Student: A loop tryptophan sits amid the binding site on our target, a bacterial DUF4406 domain-containing protein.

The target sequence is: MKVYLAGPMTGYVGHNFPAFNYAAKVLRDRGFEVINPAELVEDPTKPWEYYMRRDIPLLCECEAIALLPGWTESRGADLEDSIANALGMPEIIVSDYVAPIDQHNIHGKKEPING

The starting antibody Fv is: VH: EVQLVESGGGLVQPGGSLRLSCAASGFTISDYSIHWVRQAPGKGLEWVASIRTSWGRTYYADSVKGRFTISADTSKNTAYLQMNSLRAEDTAVYYCARVDVVDVIPFMGYWGQGTLVTVSS VL: DIQMTQSPSSLSASVGDRVTITCRASQSIYDLLAWYQQKPGKAPKLLIYSASTLQSGVPSRFSGSRSGTDFTLTISSLQPEDFATYYCQQSEKRPPTFGQGTKVEIK

The two are predicted to dock like this:
Amino acid sequence: MKVYLAGPMTGYVGHNFPAFNYAAKVLRDRGFEVINPAELVEDPTKPWEYYMRRDIPLLCECEAIALLPGWTESRGADLEDSIANALGMPEIIVSDYVAPIDQHNIHGKKEPING
Amino acid sequence: EVQLVESGGGLVQPGGSLRLSCAASGFTISDYSIHWVRQAPGKGLEWVASIRTSWGRTYYADSVKGRFTISADTSKNTAYLQMNSLRAEDTAVYYCARVDVVDVIPFMGYWGQGTLVTVSS
Amino acid sequence: DIQMTQSPSSLSASVGDRVTITCRASQSIYDLLAWYQQKPGKAPKLLIYSASTLQSGVPSRFSGSRSGTDFTLTISSLQPEDFATYYCQQSEKRPPTFGQGTKVEIK
Repeated sequence: MKVYLAGPMTGYVGHNFPAFNYAAKVLRDRGFEVINPAELVEDPTKPWEYYMRRDIPLLCECEAIALLPGWTESRGADLEDSIANALGMPEIIVSDYVAPIDQHNIHGKKEPING
Repeated sequence: EVQLVESGGGLVQPGGSLRLSCAASGFTISDYSIHWVRQAPGKGLEWVASIRTSWGRTYYADSVKGRFTISADTSKNTAYLQMNSLRAEDTAVYYCARVDVVDVIPFMGYWGQGTLVTVSS
Repeated sequence: DIQMTQSPSSLSASVGDRVTITCRASQSIYDLLAWYQQKPGKAPKLLIYSASTLQSGVPSRFSGSRSGTDFTLTISSLQPEDFATYYCQQSEKRPPTFGQGTKVEIK
């Protein structure tokens, strides 16, 4: 099964890439073919629209969307999930595939916000 | 201080319409998701609708789809719930809530005091 | 939709008792669970987010834990002001869903 990995990046330590990359490894070990957007970022200074234009076609090639914790409050993941739902793609919850002892690896850490 | 104040509740006949307001103060609603949650008399909490005001995407419970519309006016720092084709089972106290996020975990951190909607002949 | 099954639906207890309320998710929700307290005639109030993290200002007698899809709210020594109804709520998937509530009454 080919799956697209979605979740929050903006405002998290390391753009939350460690959580994405860990989730991709876990899903691949379970036999999924995974499109991981974090592996495809070559220039993090590119705007949101640049990555969405690259990633939406990749999402459309997948059979399901795999959701990291916090996706409901991520602009990109929210849009990707809405597209997946409109295309009839099932949702996969990444935490289902991660043993309880290891689930801290998908827990994103938000960068400090000045008040 | 963060506050949410609901208004617009009242008595309405089945098939009628009502618009609820959720006036926010102490924060900018465009920075948050705003949810409506209702509670029928003597019953539990039921999620109704949500909006992320900065990009305008809305979601609805199946029980209200096509009848209710959530919206926001960022210039007034206020969210709204337009309720059409009201039914007796819509009778409830309606709360608005702000979703806060800590380390990817969302939760309803602040709630208003609610406004009562009664749908009765 | 993710179903949240809360138990018991009500309980009676005395001041000083240890009270335990459970909530089970129909599928994995990781730590994306919150607990709310609601007193009669009042809005719900956040007690715990992320399954086990106390909100600022919540007394330390409240605690939350997770074992798989089972979540527990514990009040270590019940106080008169803890007479209320308690709800769990998941935020892993849309729509967010609540447990049916647990009413804690004074014996």

How do they meet?

Tutor: All structures and binding effects here are computed, not measured. Numbering is sequential along each chain; antibody residues are marked heavy or light, and the rest are the target's. That tryptophan, Trp71, hydrogen-bonds to the backbone of light Glu92. Asp78 forms salt bridges with heavy Arg57 and light Arg94, while both chains reach His107.

Student: What does heavy Asp103→Val + light Tyr30→Phe do?

Tutor: This mutant is predicted to bind far worse. Heavy Asp103 hydrogen-bonds to His107 and the Lys110 backbone, and light Tyr30 to His107. Both replacements remove polar groups, which may matter, but no reliable pose emerges to check against.

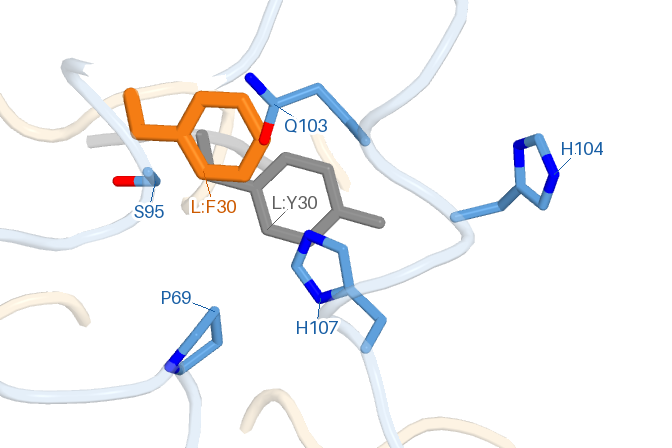
Light Tyr30→Phe near Pro69, Ser95 and His107, with the old side chain gray, the new orange and target residues blue. Throughout, dashed lines are the polar contacts of just the one model drawn; the description keeps to bonds found in a majority of the models.

Student: And heavy Ile29→Leu + light Tyr30→Asp + light Glu92→Gln?

Tutor: It is predicted to bind better and becomes the baseline, the design we build on. Light Asp30 keeps the His107 hydrogen bond and adds one to Ser95, so a short carboxylate may suit this polar patch. Light Gln92 preserves its predecessor's contacts, and heavy position 29 has no steady ones either way. Heavy Asp103 loses its hydrogen bonds, and no single mutation can take the credit.

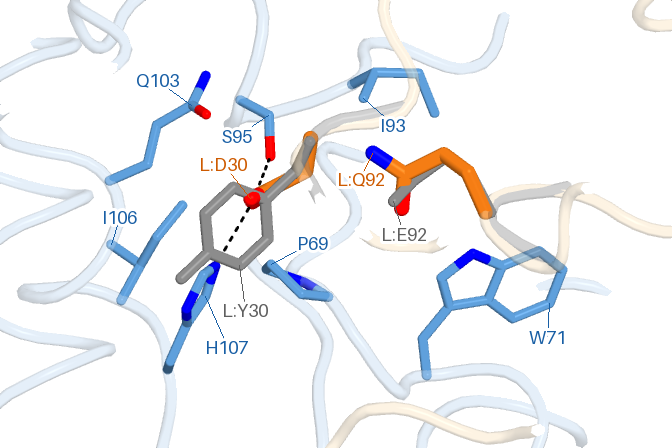
Light Tyr30→Asp + light Glu92→Gln beside Trp71, Ile93, Ser95 and His107.

Student: What about heavy Trp55→Asp + light Leu32→Trp?

Tutor: Predicted binding is far worse, with no dependable pose. Heavy Trp55 rests against Glu73, Ser74 and Arg75; aspartate would trade that broad surface for a charge near Glu73 and Asp78. Light Leu32 only grazes Pro69 and Gly70, where tryptophan might not fit.

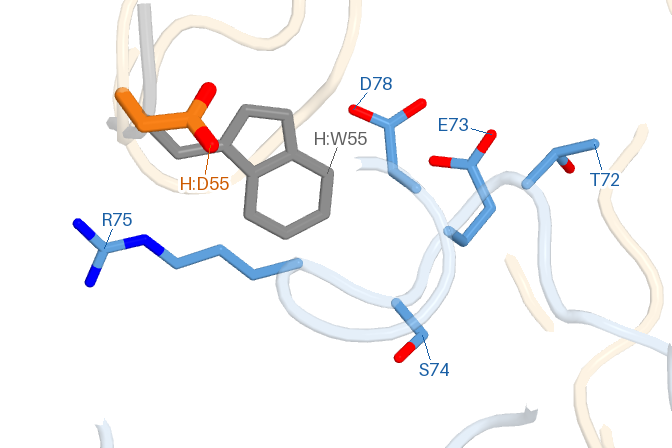
Heavy Trp55→Asp, overlaid on the baseline pose, near Glu73, Arg75 and Asp78.

Student: How does heavy Val104→Trp + light Gln92→Ile fare?

Tutor: It is predicted to bind about equally well, so the baseline stays. Heavy Trp104 exchanges Tyr12, Pro69 and His107 for Thr10, Glu73, Ser74 and Lys110, while other heavy-chain contacts with Glu73 disappear. Gains and losses may cancel. Light Ile92 still holds Trp71 and Ile93.

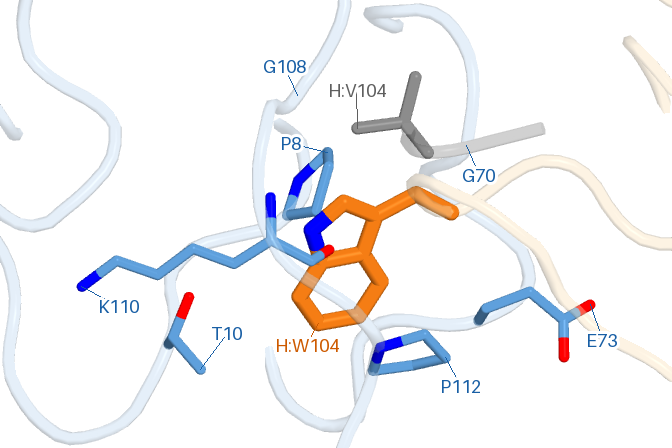
Heavy Val104→Trp among Pro8, Thr10, Glu73 and Lys110.

Student: Heavy Ser33→Gly + light Asp30→Glu + light Arg94→Tyr?

Tutor: That combination is predicted to bind much worse. It removes the serine that hydrogen-bonds to Glu73 and an arginine paired with Asp78, and lengthens the acid beside Ser95 and His107. Without a trustworthy pose, any could be responsible.

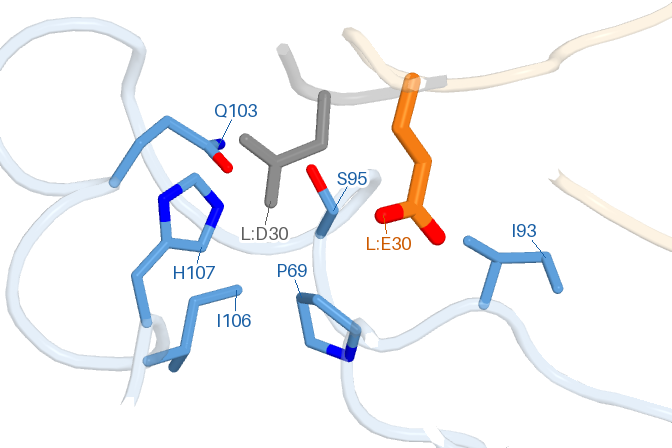
Light Asp30→Glu near Ser95, Gln103 and His107.

Student: What happens with heavy Asp103→Asn + light Asp30→Tyr?

Tutor: Far worse binding is predicted. Heavy Asp103 lies against Lys109, but neutral asparagine merely brushes that loop, perhaps for lack of charge attraction. Light Tyr30 hydrogen-bonds to the Gln103 backbone instead of Ser95, and light Arg66 loses its bond to Gln103.

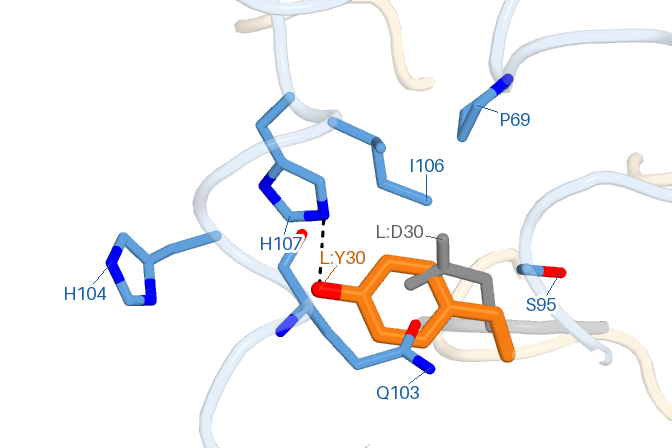
Light Asp30→Tyr beside Ser95, Gln103 and His107.

Student: And light Gln92→Leu + light Arg94→His?

Tutor: The pair is predicted to bind far worse and cannot be placed confidently. Leucine could retain the backbone bond to Trp71, as isoleucine does. Suspicion therefore leans toward histidine, which is shorter than arginine and mostly neutral, an unlikely salt-bridge partner for Asp78.

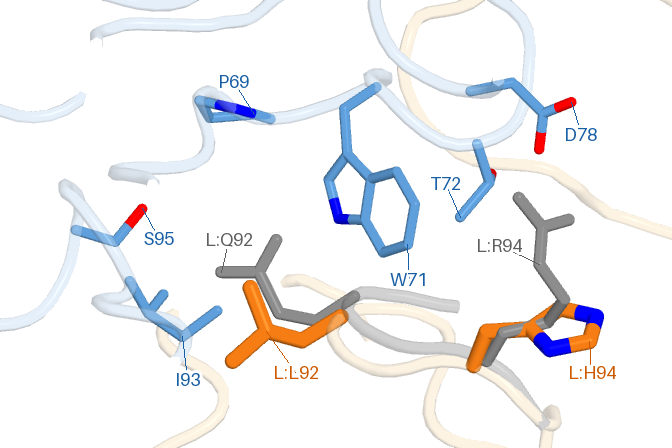
Light Gln92→Leu + light Arg94→His, overlaid on the baseline pose, near Trp71, Asp78 and Ile93.

Student: What of heavy Trp55→Gln + light Ser28→Asn + light Asp30→Tyr?

Tutor: It is expected to bind much worse. The ring against Glu73, Ser74 and Arg75 goes, and the side chains hydrogen-bonding to Asp96 and Ser95 both change. The pose is too uncertain to show what replaces those contacts.

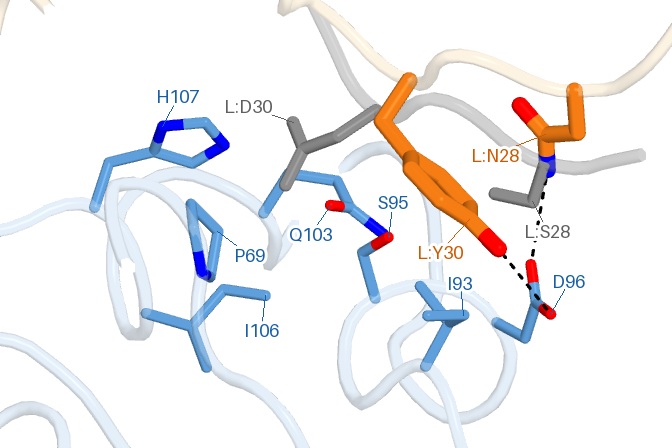
Light Ser28→Asn + light Asp30→Tyr near Ser95, Asp96 and His107.

Student: Heavy Val104→Ala + light Asp30→Tyr?

Tutor: This one is predicted to bind worse. Alanine keeps Tyr12 and gains a backbone hydrogen bond with Gly70, but gives up valine's packing with Pro8, Pro69, His107 and Gly108, suggesting it is too small. Light Tyr30 bonds to the Gln103 backbone rather than Ser95 and His107, which may also cost.

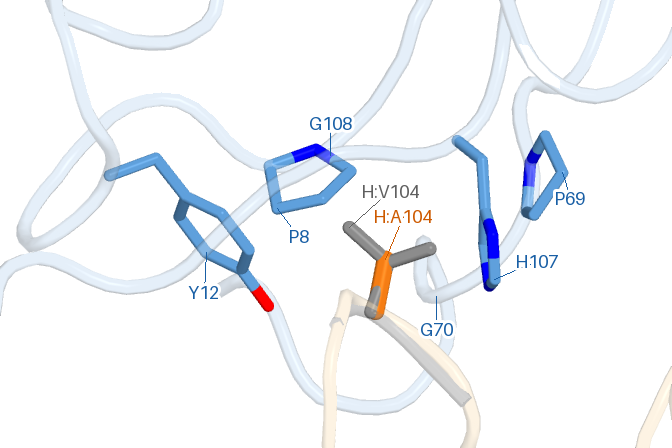
Heavy Val104→Ala among Pro8, Tyr12, Pro69 and Gly70.

Student: How about heavy Thr53→Ser + light Gln92→Trp?

Tutor: Better binding is predicted, and both mutations enter the baseline. Light Trp92 keeps glutamine's backbone bond to Trp71 and contact with Ile93, and now also lies against Leu67, Leu68, Pro69 and Trp71. Covering that hydrophobic patch is the likelier explanation, since heavy position 53 has no steady target contact before or after, though an indirect effect is possible.

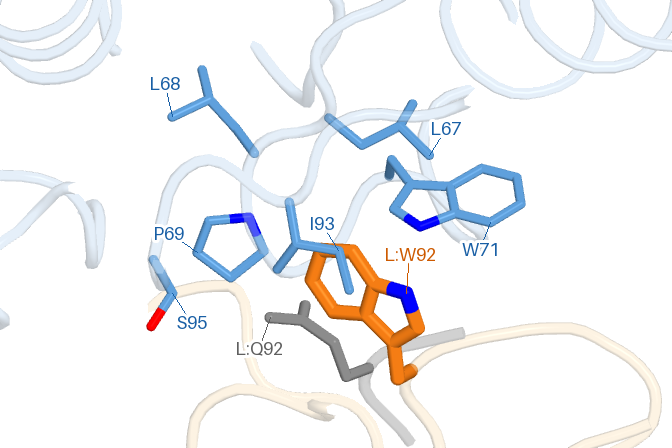
Light Gln92→Trp beside Leu67, Leu68, Pro69, Trp71 and Ile93.

Student: And light Leu32→Phe + light Ser91→Ala?

Tutor: The mutant is predicted to bind far worse. Phenylalanine settles against Pro69 and Gly70, which leucine only skims, while light position 91 still hardly reaches Thr72. Elsewhere, heavy Ser33 loses Glu73, heavy Val104 loses Pro8 and light Asp30 loses Pro69. These modest changes do not clearly explain so large a drop.

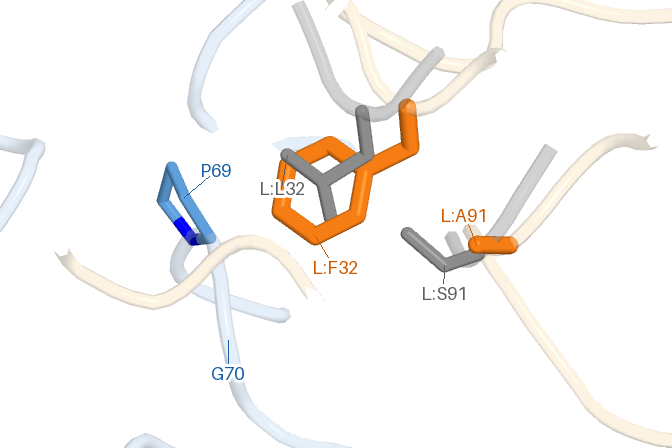
Light Leu32→Phe + light Ser91→Ala near Pro69 and Gly70.

Student: What does heavy Tyr59→Phe + heavy Ile105→Tyr do?

Tutor: It is predicted to bind better, making it the new baseline. Heavy Phe59 gives up a hydrogen bond to Asp78, but heavy Tyr105 makes one to His107, where isoleucine has no steady contact. Heavy Asp103 also gains bonds to Tyr12 and the Lys110 backbone. A firmer hold on these loops may outweigh the lost hydroxyl.

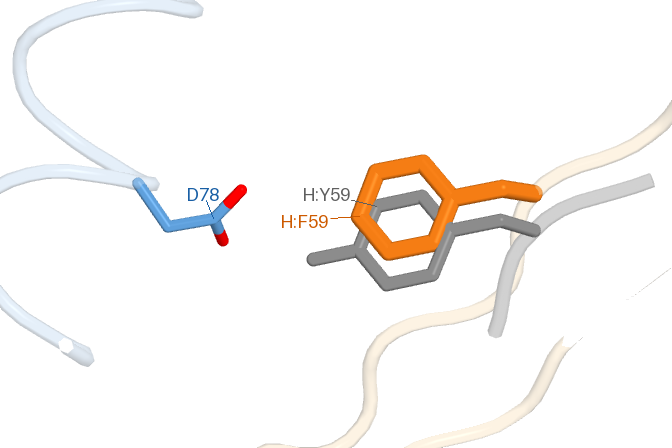
Heavy Tyr59→Phe beside Asp78.

Student: Heavy Trp55→Tyr + light Arg94→Ile?

Tutor: Binding is predicted to be far worse. In the baseline, the tryptophan spans Glu73, Ser74, Arg75 and Asp78, and the arginine holds Thr72 and Asp78. Neither replacement keeps steady contact and the pose shifts, suggesting that one or both originals anchor it.

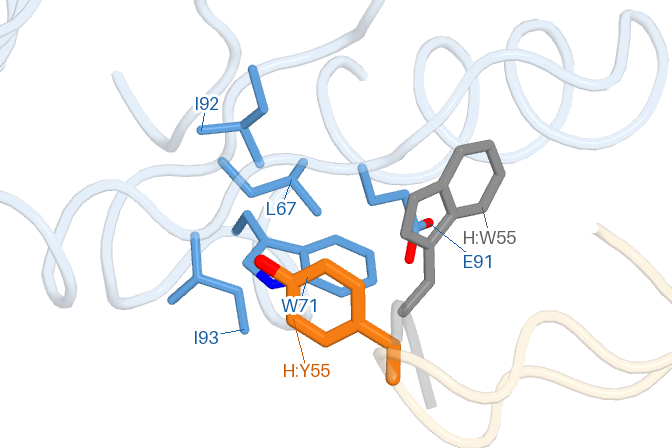
Heavy Trp55→Tyr, with the baseline antibody overlaid on the mutant pose, showing Leu67, Trp71, Glu91 and Ile93.

Student: What about light Ser91→Gly + light Arg94→Lys?

Tutor: It too is predicted to bind much worse. Lysine retains the Thr72 contacts and Asp78 salt bridge, and glycine, like serine, scarcely meets Thr72, so local contacts do not explain it. Glycine might loosen the loop; farther away, heavy Asp103 loses its salt bridge with Lys109.

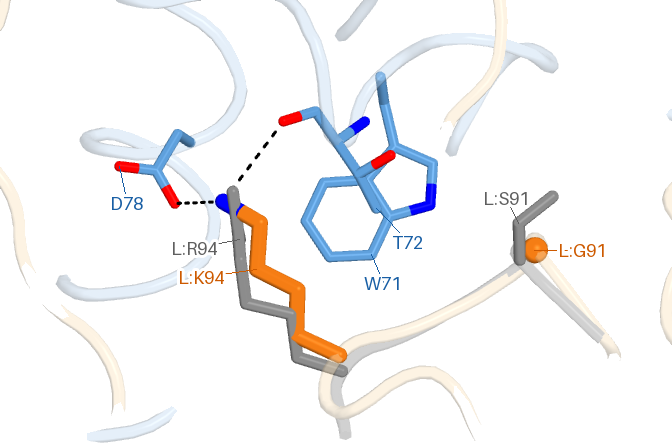
Light Ser91→Gly + light Arg94→Lys near Trp71, Thr72 and Asp78.

Student: And heavy Ser33→Leu + light Asp30→Glu?

Tutor: The prediction is far worse binding. Heavy Leu33 lacks serine's faint contact with Glu73. Light Glu30 hydrogen-bonds to Ser95 but leaves His107, perhaps because it is too long. Light Arg94 also lets go of Thr72, and heavy Val104 of Tyr12.

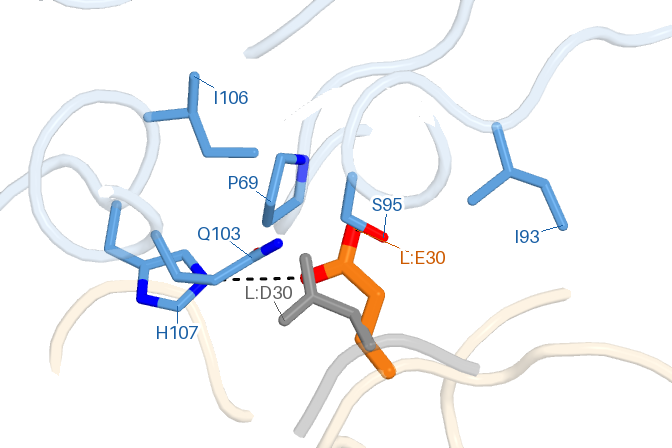
Light Asp30→Glu beside Pro69, Ser95 and His107.

Student: Which design comes out best?

Tutor: The current baseline, predicted to bind far better than the start. It carries heavy Ile29→Leu + Thr53→Ser + Tyr59→Phe + Ile105→Tyr and light Tyr30→Asp + Glu92→Trp.

Its sequence is: VH: EVQLVESGGGLVQPGGSLRLSCAASGFTLSDYSIHWVRQAPGKGLEWVASIRSSWGRTFYADSVKGRFTISADTSKNTAYLQMNSLRAEDTAVYYCARVDVVDVYPFMGYWGQGTLVTVSS VL: DIQMTQSPSSLSASVGDRVTITCRASQSIDDLLAWYQQKPGKAPKLLIYSASTLQSGVPSRFSGSRSGTDFTLTISSLQPEDFATYYCQQSWKRPPTFGQGTKVEIK

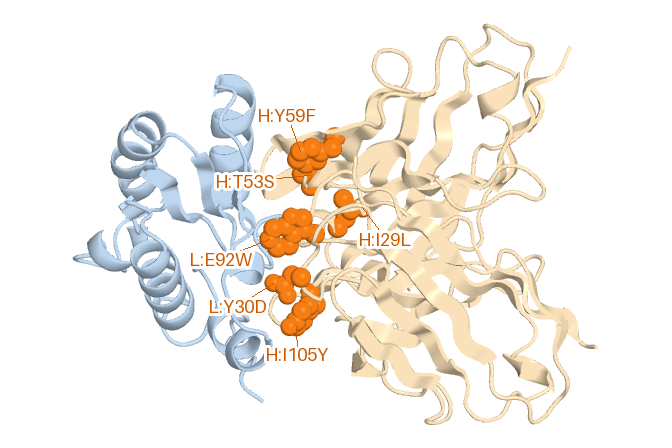
The final complex, with the target pale blue, the antibody pale orange and side chains differing from the start as orange spheres.

Student: So what does this target want from a binder?

Tutor: The predictions favor a large aromatic at light 92 over the hydrophobic patch around Trp71, and hydrogen-bond partners for His107: a short aspartate at light 30 and tyrosine at heavy 105. They favor keeping arginines at heavy 57 and light 94 against Asp78, tryptophan at heavy 55 across Glu73 to Arg75, aspartate at heavy 103 beside Lys109, and a hydrophobe at least valine's size at heavy 104.

Because the mutations come in groups, each preference is an inference. With that caution, the predictions argue against replacing heavy Trp55 or light Arg94, neutralizing heavy Asp103, lengthening light Asp30, or putting an aromatic at light 32.